The target is KhpA, an RNA-binding protein from Thermorudis, and the sequence used here may cover just one domain of it. The site combines a helical surface, a neighboring strand and adjoining loops, and the binder is a 125-residue nanobody. Because all structures and binding effects here are model predictions, experiments could tell a different story.

Target sequence: MSGLIRYLASQLVERPDAIQIRSRRRGRAVIIRLSVAPDQLGKVIGREGRIARAMRTLLSIAAIRYGVHASLTIDDQIEPEQQPATEA

Starting nanobody: DVQLVESGGGLVQPGGSLRLSCAASGRTFSIYAMGWFRQAPGKEREFVVAIRGDRVLNDAVSLEGRFTISRDNAKNTVYLQINSLRPEDTAVYYCASTAVRLTSSYGPPDYYEYWGQGTLVTVSS

Predicted structure:
Amino acid sequence: MSGLIRYLASQLVERPDAIQIRSRRRGRAVIIRLSVAPDQLGKVIGREGRIARAMRTLLSIAAIRYGVHASLTIDDQIEPEQQPATEA
Amino acid sequence: DVQLVESGGGLVQPGGSLRLSCAASGRTFSIYAMGWFRQAPGKEREFVVAIRGDRVLNDAVSLEGRFTISRDNAKNTVYLQINSLRPEDTAVYYCASTAVRLTSSYGPPDYYEYWGQGTLVTVSS
């Protein structure tokens, strides 16, 4: 399920490598957090939320196959990668 | 999904006051922020003010003075109090909400997922 959201978001934003996805399971509930850079929020939300709603709908359909309820949270809180310093 | 219904618009005289209401229904537990935009004829939608929990989210247009947002948590309703009305306040006022966790900016309309039908405020000159 997080792979579905990663794929969709990567098609929408200018910097797909900056996308972060976290998932948490609470019983039969799965919470997927999609974080994108602030300047990319509009691209994943879409006009009047149309894209965000579409992603939530597709996620709900996928979640049926696993017997879970999935929800999508979107934010702009990009956490630093667990990588060596910013030097190349 | 979230449904938003505005009310309270109408015709007012300059210097008057008006209180707009926006009732939210549906998946209201997912709302992160609610707020108000307005659109005057021939102009883009303009951010007025928003609220997150009890925290008011302002920009320079609404920092002081005439526009005050409040909310009734028990009713999932936000209010926009508009005082000292001027002809340039004539616009359609839209309620908007988002489940997106906004940390750096809250004024862009494309960050808001759900919108009401709008309520017209006319200030006669």

Residues are numbered sequentially along each chain, without an antibody numbering scheme. Each round mutates the parent sequence, meaning the best nanobody so far. Mutated positions always belong to the nanobody and lie in its CDR3 loop unless noted.

Round 1 puts tyrosine in place of Val100, phenylalanine in place of Leu102 and tryptophan in place of Tyr112. My guess from the prediction is that these mutations greatly weaken binding. Val100 rests against the target's Leu41, Ile45 and Ile74, while the other two positions only graze the surface. The variant has no reliable pose. Tyrosine may crowd that hydrophobic patch, though the three effects cannot be separated.

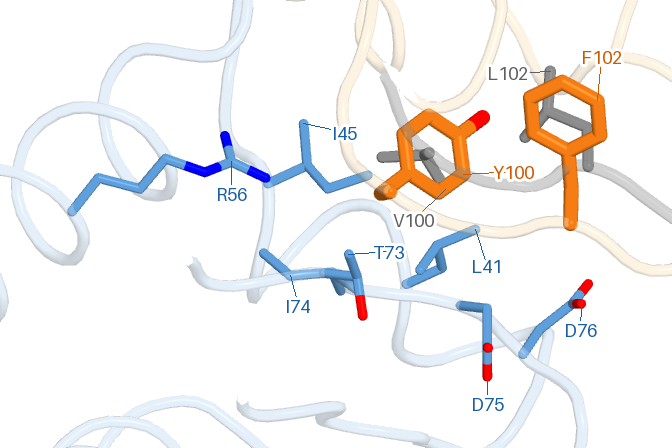
Tyrosine in place of Val100 and phenylalanine in place of Leu102 near target Leu41, Ile45 and Ile74, with old side chains gray, new ones orange and target residues blue. These views use one predicted model apiece and draw its polar contacts as dashes; the description keeps to bonds found in a majority of the models.

Round 2 tries tyrosine in place of both Ser104 and Asp110, with tryptophan in place of Tyr114. Next to the parent sequence, this variant is predicted to bind far worse. In the parent, Ser104 touches target Pro38 and hydrogen-bonds to target Asp76, while Asp110 lies against target Gly42 and Tyr114 against target Arg53. The model cannot place the variant with confidence, perhaps because of the combined bulk.

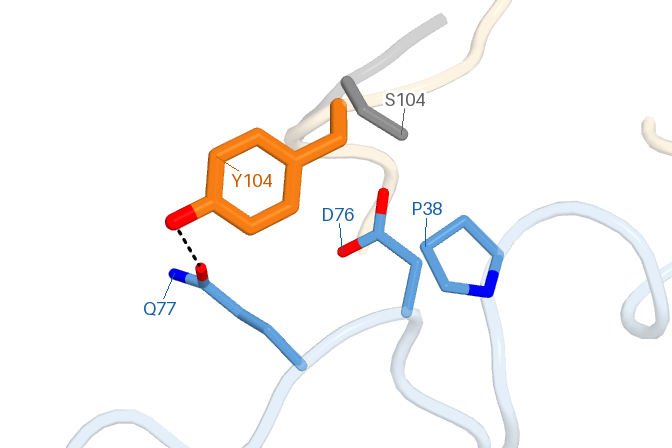
Tyrosine in place of Ser104, near target Pro38, Asp76 and Gln77.

Round 3 introduces lysine in place of both Leu102 and Ser104, and proline in place of Thr103. In the computed comparison, this set underperforms the parent sequence. Thr103 hydrogen-bonds to target Asp76 through both backbone and side chain. Proline has neither a backbone NH nor a hydroxyl, which may explain why no dependable pose emerges, although the lysines could contribute.

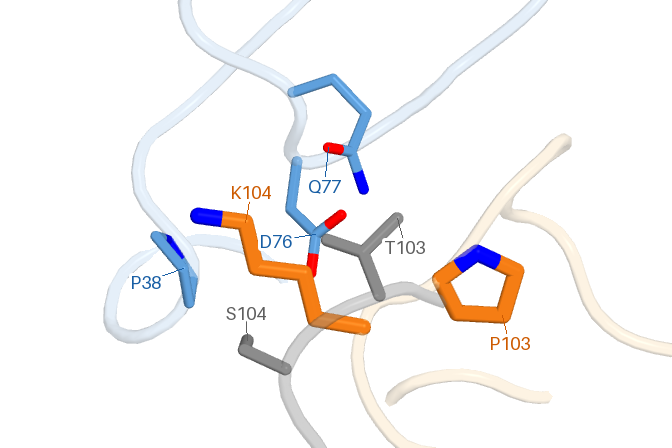
Lysine in place of Ser104 and proline in place of Thr103, near target Pro38, Asp76 and Gln77.

Round 4 tests leucine in place of Arg101. The variant will presumably bind much more weakly than the parent sequence. Arg101 pairs its backbone with that of target Ile74 and lies against target Asp75. Leucine could in principle make the same backbone bond, yet its pose is uncertain, suggesting that a long, positive side chain matters beside the aspartate.

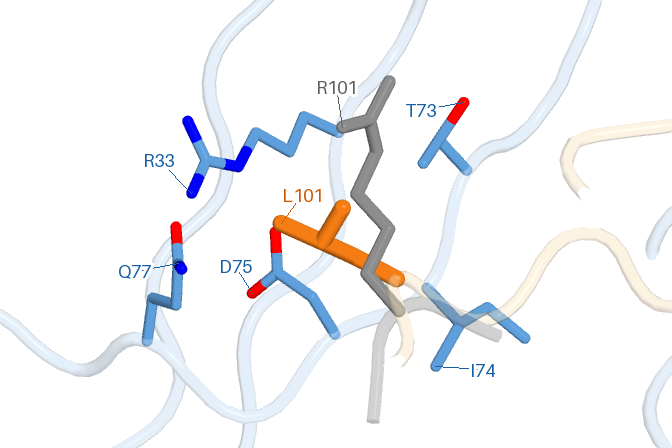
Leucine in place of Arg101, near target Thr73, Ile74 and Asp75.

Round 5 combines alanine in place of both Val100 and Ser104 with phenylalanine in place of Asp110. Given these mutations, the variant is expected to fall far short of the parent sequence. The alanines trim the side chain that covers the target's hydrophobic patch and remove a hydroxyl that bonds to target Asp76, while phenylalanine adds bulk beside target Gly42. Any of these could underlie the lack of a convincing pose.

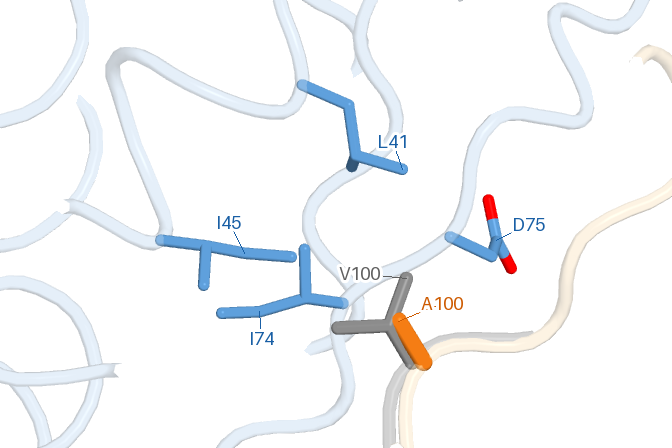
Alanine in place of Val100, near target Leu41, Ile45 and Ile74.

Round 6 places isoleucine at the position of Val100. Going by the model, my guess is that this sharply weakens binding. Isoleucine is just one methylene larger, yet valine's fit against target Leu41, Ile45 and Ile74 gives way to an unresolved pose. The patch appears to select for size and shape as well as hydrophobicity.

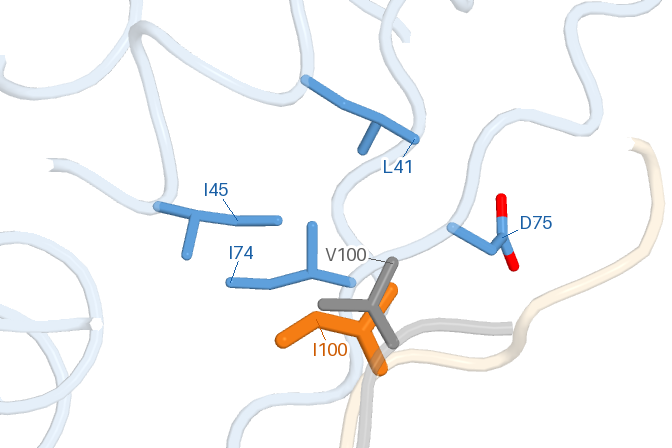
Isoleucine in place of Val100, near target Leu41, Ile45 and Ile74.

Round 7 uses lysine in place of Arg101, serine in place of Thr103 and tryptophan in place of Tyr112. Next to the parent sequence, the variant is predicted to bind about equally well. Lysine keeps the backbone bond to target Ile74 and the contact with target Asp75. Serine keeps the hydrogen bonds to target Asp76 but loses threonine's contact with target Gln77, and tryptophan only skims target Glu48. Preserving the charge and the hydroxyl seems sufficient, but with no gain the parent stays.

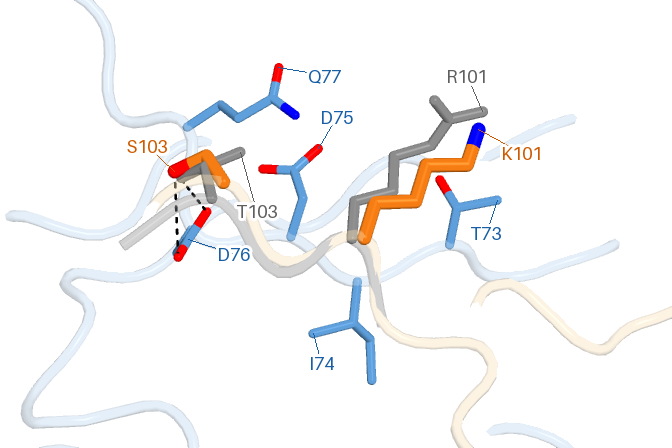
Lysine in place of Arg101 and serine in place of Thr103, near target Ile74, Asp75 and Asp76.

Round 8 puts tyrosine in place of Glu113. This mutation leaves the variant far behind the parent sequence in predicted binding. Glu113 lies against target Gly49, hydrogen-bonds through its backbone to target Arg53 and forms a salt bridge with target Arg56. Neutral tyrosine cannot make that bridge, a likely reason the model finds no settled pose.

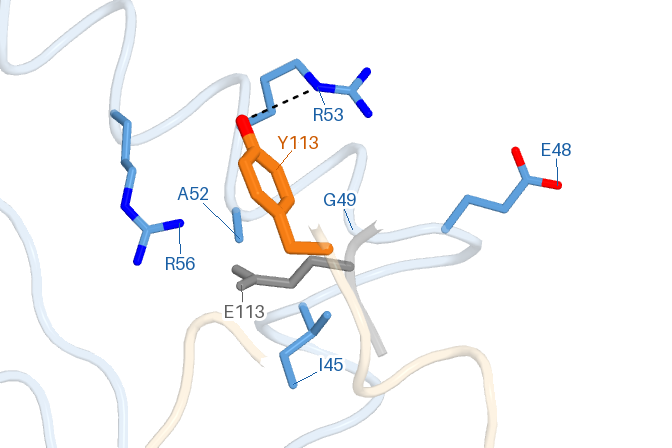
Tyrosine in place of Glu113, near target Gly49, Arg53 and Arg56.

Round 9 tries phenylalanine in place of Tyr112. The variant will presumably show weaker binding than the parent sequence. Tyr112 only brushes target Glu48 and Gly49, so its contacts do not explain why removing the hydroxyl leaves the pose in doubt.

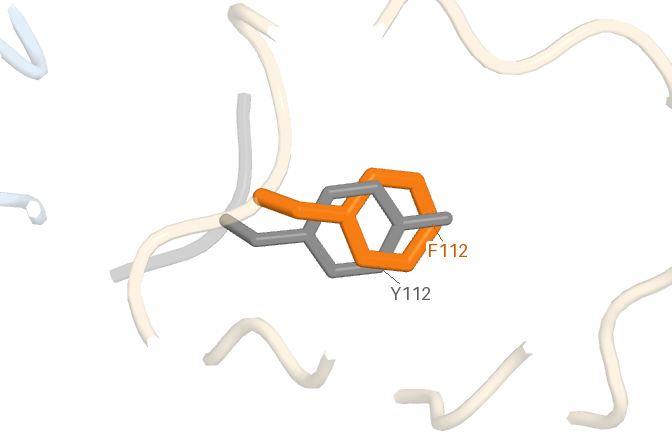
Phenylalanine in place of Tyr112, with no target residue close enough to draw.

Round 10 brings aspartate in place of Thr103, tryptophan in place of Tyr111 and arginine in place of Glu113. Given this set, binding is expected to fall well below that of the parent sequence. Tyr111 hydrogen-bonds to the backbone of target Pro38 and touches target Leu41, but the variant has no trustworthy pose to compare. Repulsion is a plausible cause, since the mutations put a negative charge by target Asp76 and a positive one by target Arg56.

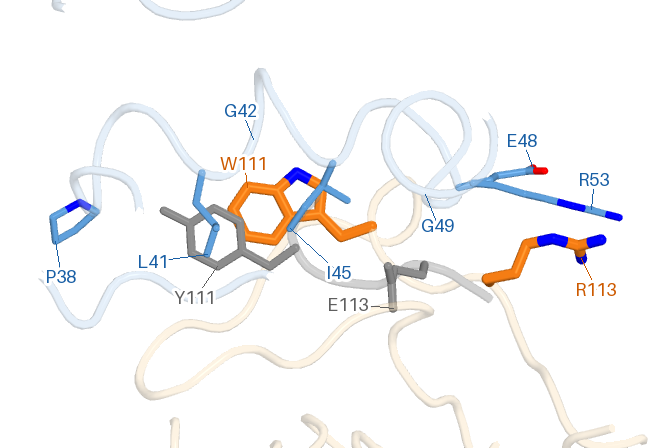
Arginine in place of Glu113 and tryptophan in place of Tyr111, near target Pro38, Leu41, Gly49 and Arg53.

Round 11 tests histidine in place of Tyr112. My guess, based on the prediction, is that it weakens binding greatly. Again the pose is unreliable, and tyrosine's faint contacts offer no explanation. Since tryptophan was tolerated in combination, this position may need a large ring with a polar group to support the loop.

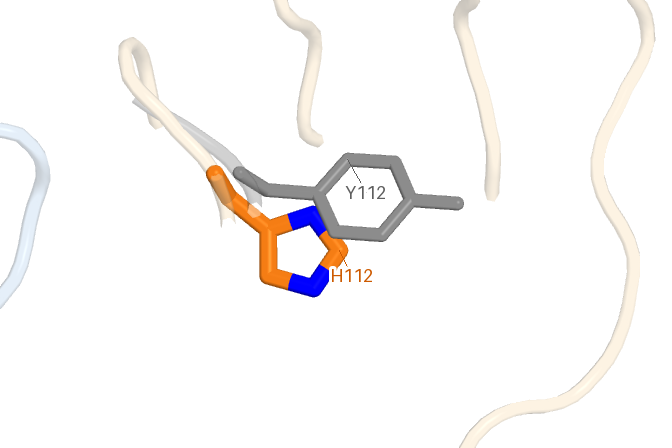
Histidine in place of Tyr112, laid onto the earlier design's pose, with no target residue close enough to draw.

Round 12 combines glutamate in place of Ala99, arginine in place of Ser104 and valine in place of Tyr111. Next to the parent sequence, this variant is predicted to bind better. Where alanine hardly reached target Arg56, Glu99 lies against it and forms a salt bridge. Arg104 gives up serine's side-chain bond to target Asp76, but keeps the backbone bond and rests against that residue and target Pro38. Val111 still touches target Leu41 but loses the hydrogen bond to target Pro38. Better charge matching may account for the gain, though no mutation is tested alone. All three carry forward.

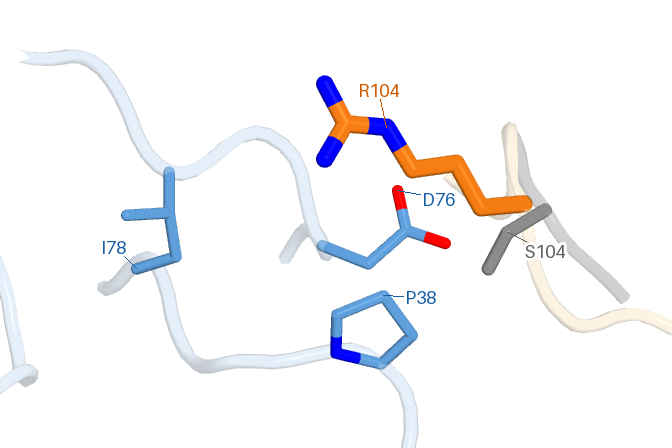
Arginine in place of Ser104, near target Pro38, Asp76 and Ile78.

Round 13 puts histidine in place of the new Val111. In the computed comparison, the variant outperforms the parent sequence. Histidine retains the contact with target Leu41 and restores the hydrogen bond to the backbone of target Pro38. A ring with a hydrogen-bond donor apparently suits this spot, and His111 joins the parent sequence.

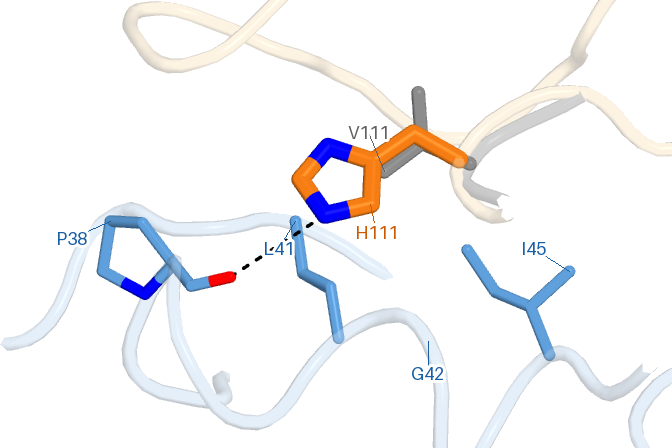
Histidine in place of Val111, near target Pro38 and Leu41.

Round 14 introduces phenylalanine in place of both Arg101 and Ser105, with valine in place of Arg104. The variant will presumably bind far more weakly than the parent sequence. The arginines lie along target Ile74, Asp75 and Asp76, whereas Ser105 only grazes target Pro38. No firm pose is found, possibly because both positive charges are gone from this acidic stretch.

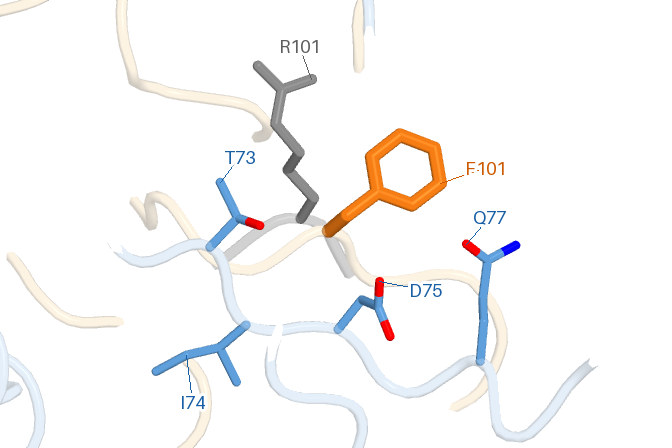
Phenylalanine in place of Arg101, near target Thr73, Ile74 and Asp75.

Round 15 tries isoleucine in place of Leu57, in CDR2, and threonine in place of Ser105. Given these mutations, the variant is expected to surpass the parent sequence. Position 57 has no lasting target contact before or after, and Thr105 adds only a faint touch on target Asp76 to that on target Pro38. These contacts do not explain the gain. Both mutations carry forward.

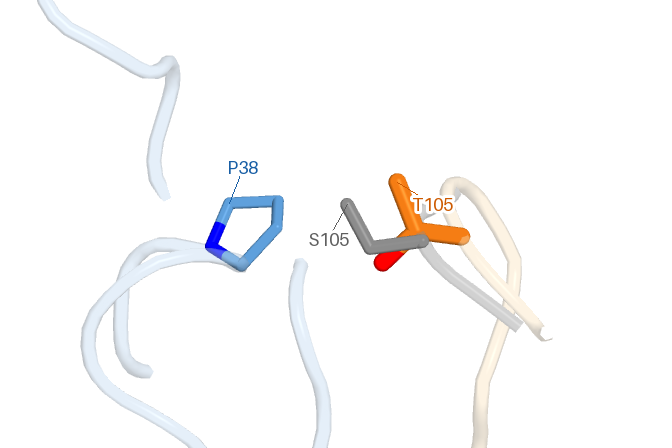
Threonine in place of Ser105, near target Pro38.

Round 16 uses lysine in place of Leu102, histidine in place of Thr103 and tryptophan in place of Tyr114. My guess from the model is that they weaken binding severely. In the parent, Thr103 hydrogen-bonds to target Asp76 and Gln77, Leu102 skims target Leu41 and Asp76, and Tyr114 lies against target Arg53. The variant cannot be placed reliably. Losing the small hydroxyl side chain may matter, but the other two mutations also appeared in earlier poorly placed variants.

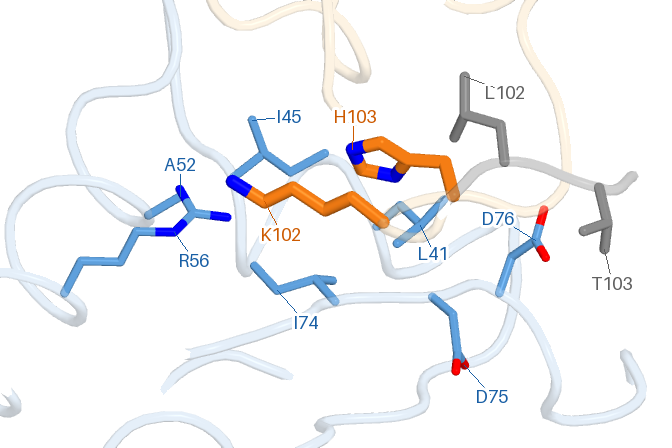
Histidine in place of Thr103 and lysine in place of Leu102, laid onto the earlier design's pose near target Leu41, Asp75 and Asp76.

Round 17 puts valine in place of Thr103 and isoleucine in place of Thr105. Next to the parent sequence, the variant is predicted to bind far worse. Val103 keeps the backbone bond to target Asp76, but its side chain merely touches target Asp76 and Gln77 where threonine made hydrogen bonds. Ile105 settles against target Pro38, while the nanobody's Arg104 loses its packing against target Pro38 and Asp76. The new hydrophobic contacts seem a poor trade for these losses.

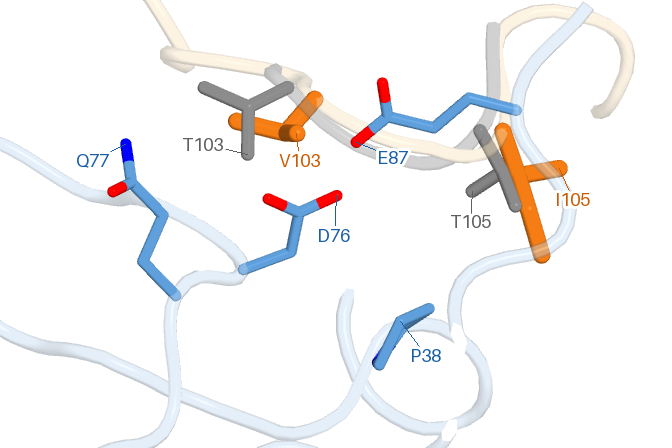
Valine in place of Thr103 and isoleucine in place of Thr105, near target Pro38, Asp76 and Gln77.

The best design overall comes from round 15 and carries Ile57, Glu99, Arg104, Thr105 and His111. It is predicted to bind far better than the starting nanobody, with moderate confidence in the modelled interface.

Final nanobody: DVQLVESGGGLVQPGGSLRLSCAASGRTFSIYAMGWFRQAPGKEREFVVAIRGDRVINDAVSLEGRFTISRDNAKNTVYLQINSLRPEDTAVYYCASTEVRLTRTYGPPDHYEYWGQGTLVTVSS

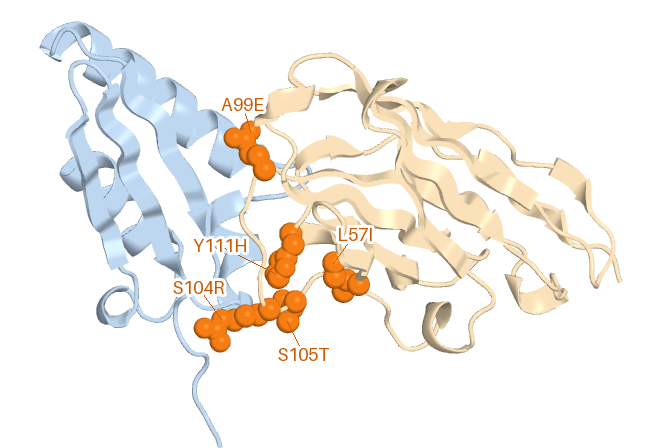
The whole final complex, with the target pale blue, the nanobody pale orange and side chains that differ from the start as orange spheres.

Against this target, the predictions favor a CDR3 that fits the hydrophobic patch closely and matches the charges around it. Nanobody position 100 does best with valine against target Leu41, Ile45 and Ile74. Position 101 favors arginine or lysine, pairing its backbone with target Ile74 beside target Asp75, and position 103 favors threonine or serine for hydrogen bonding to target Asp76. Arginine at 104 also meets target Asp76 and, in the final model, forms a salt bridge with target Glu79. On the helical side, glutamates at 99 and 113 pair with target Arg56, and histidine at 111 bonds to the backbone of target Pro38. The nanobody's Asp1 and Tyr114 meet target Arg53, while its Asp110 and Trp115 rest against target Gly42 and Glu48, respectively.

The predictions argue against resizing Val100, putting a hydrophobic residue at 101, or removing the hydroxyl at 103 or the negative charge at 113. They also disfavor phenylalanine or histidine in place of Tyr112, even though that residue scarcely touches the target.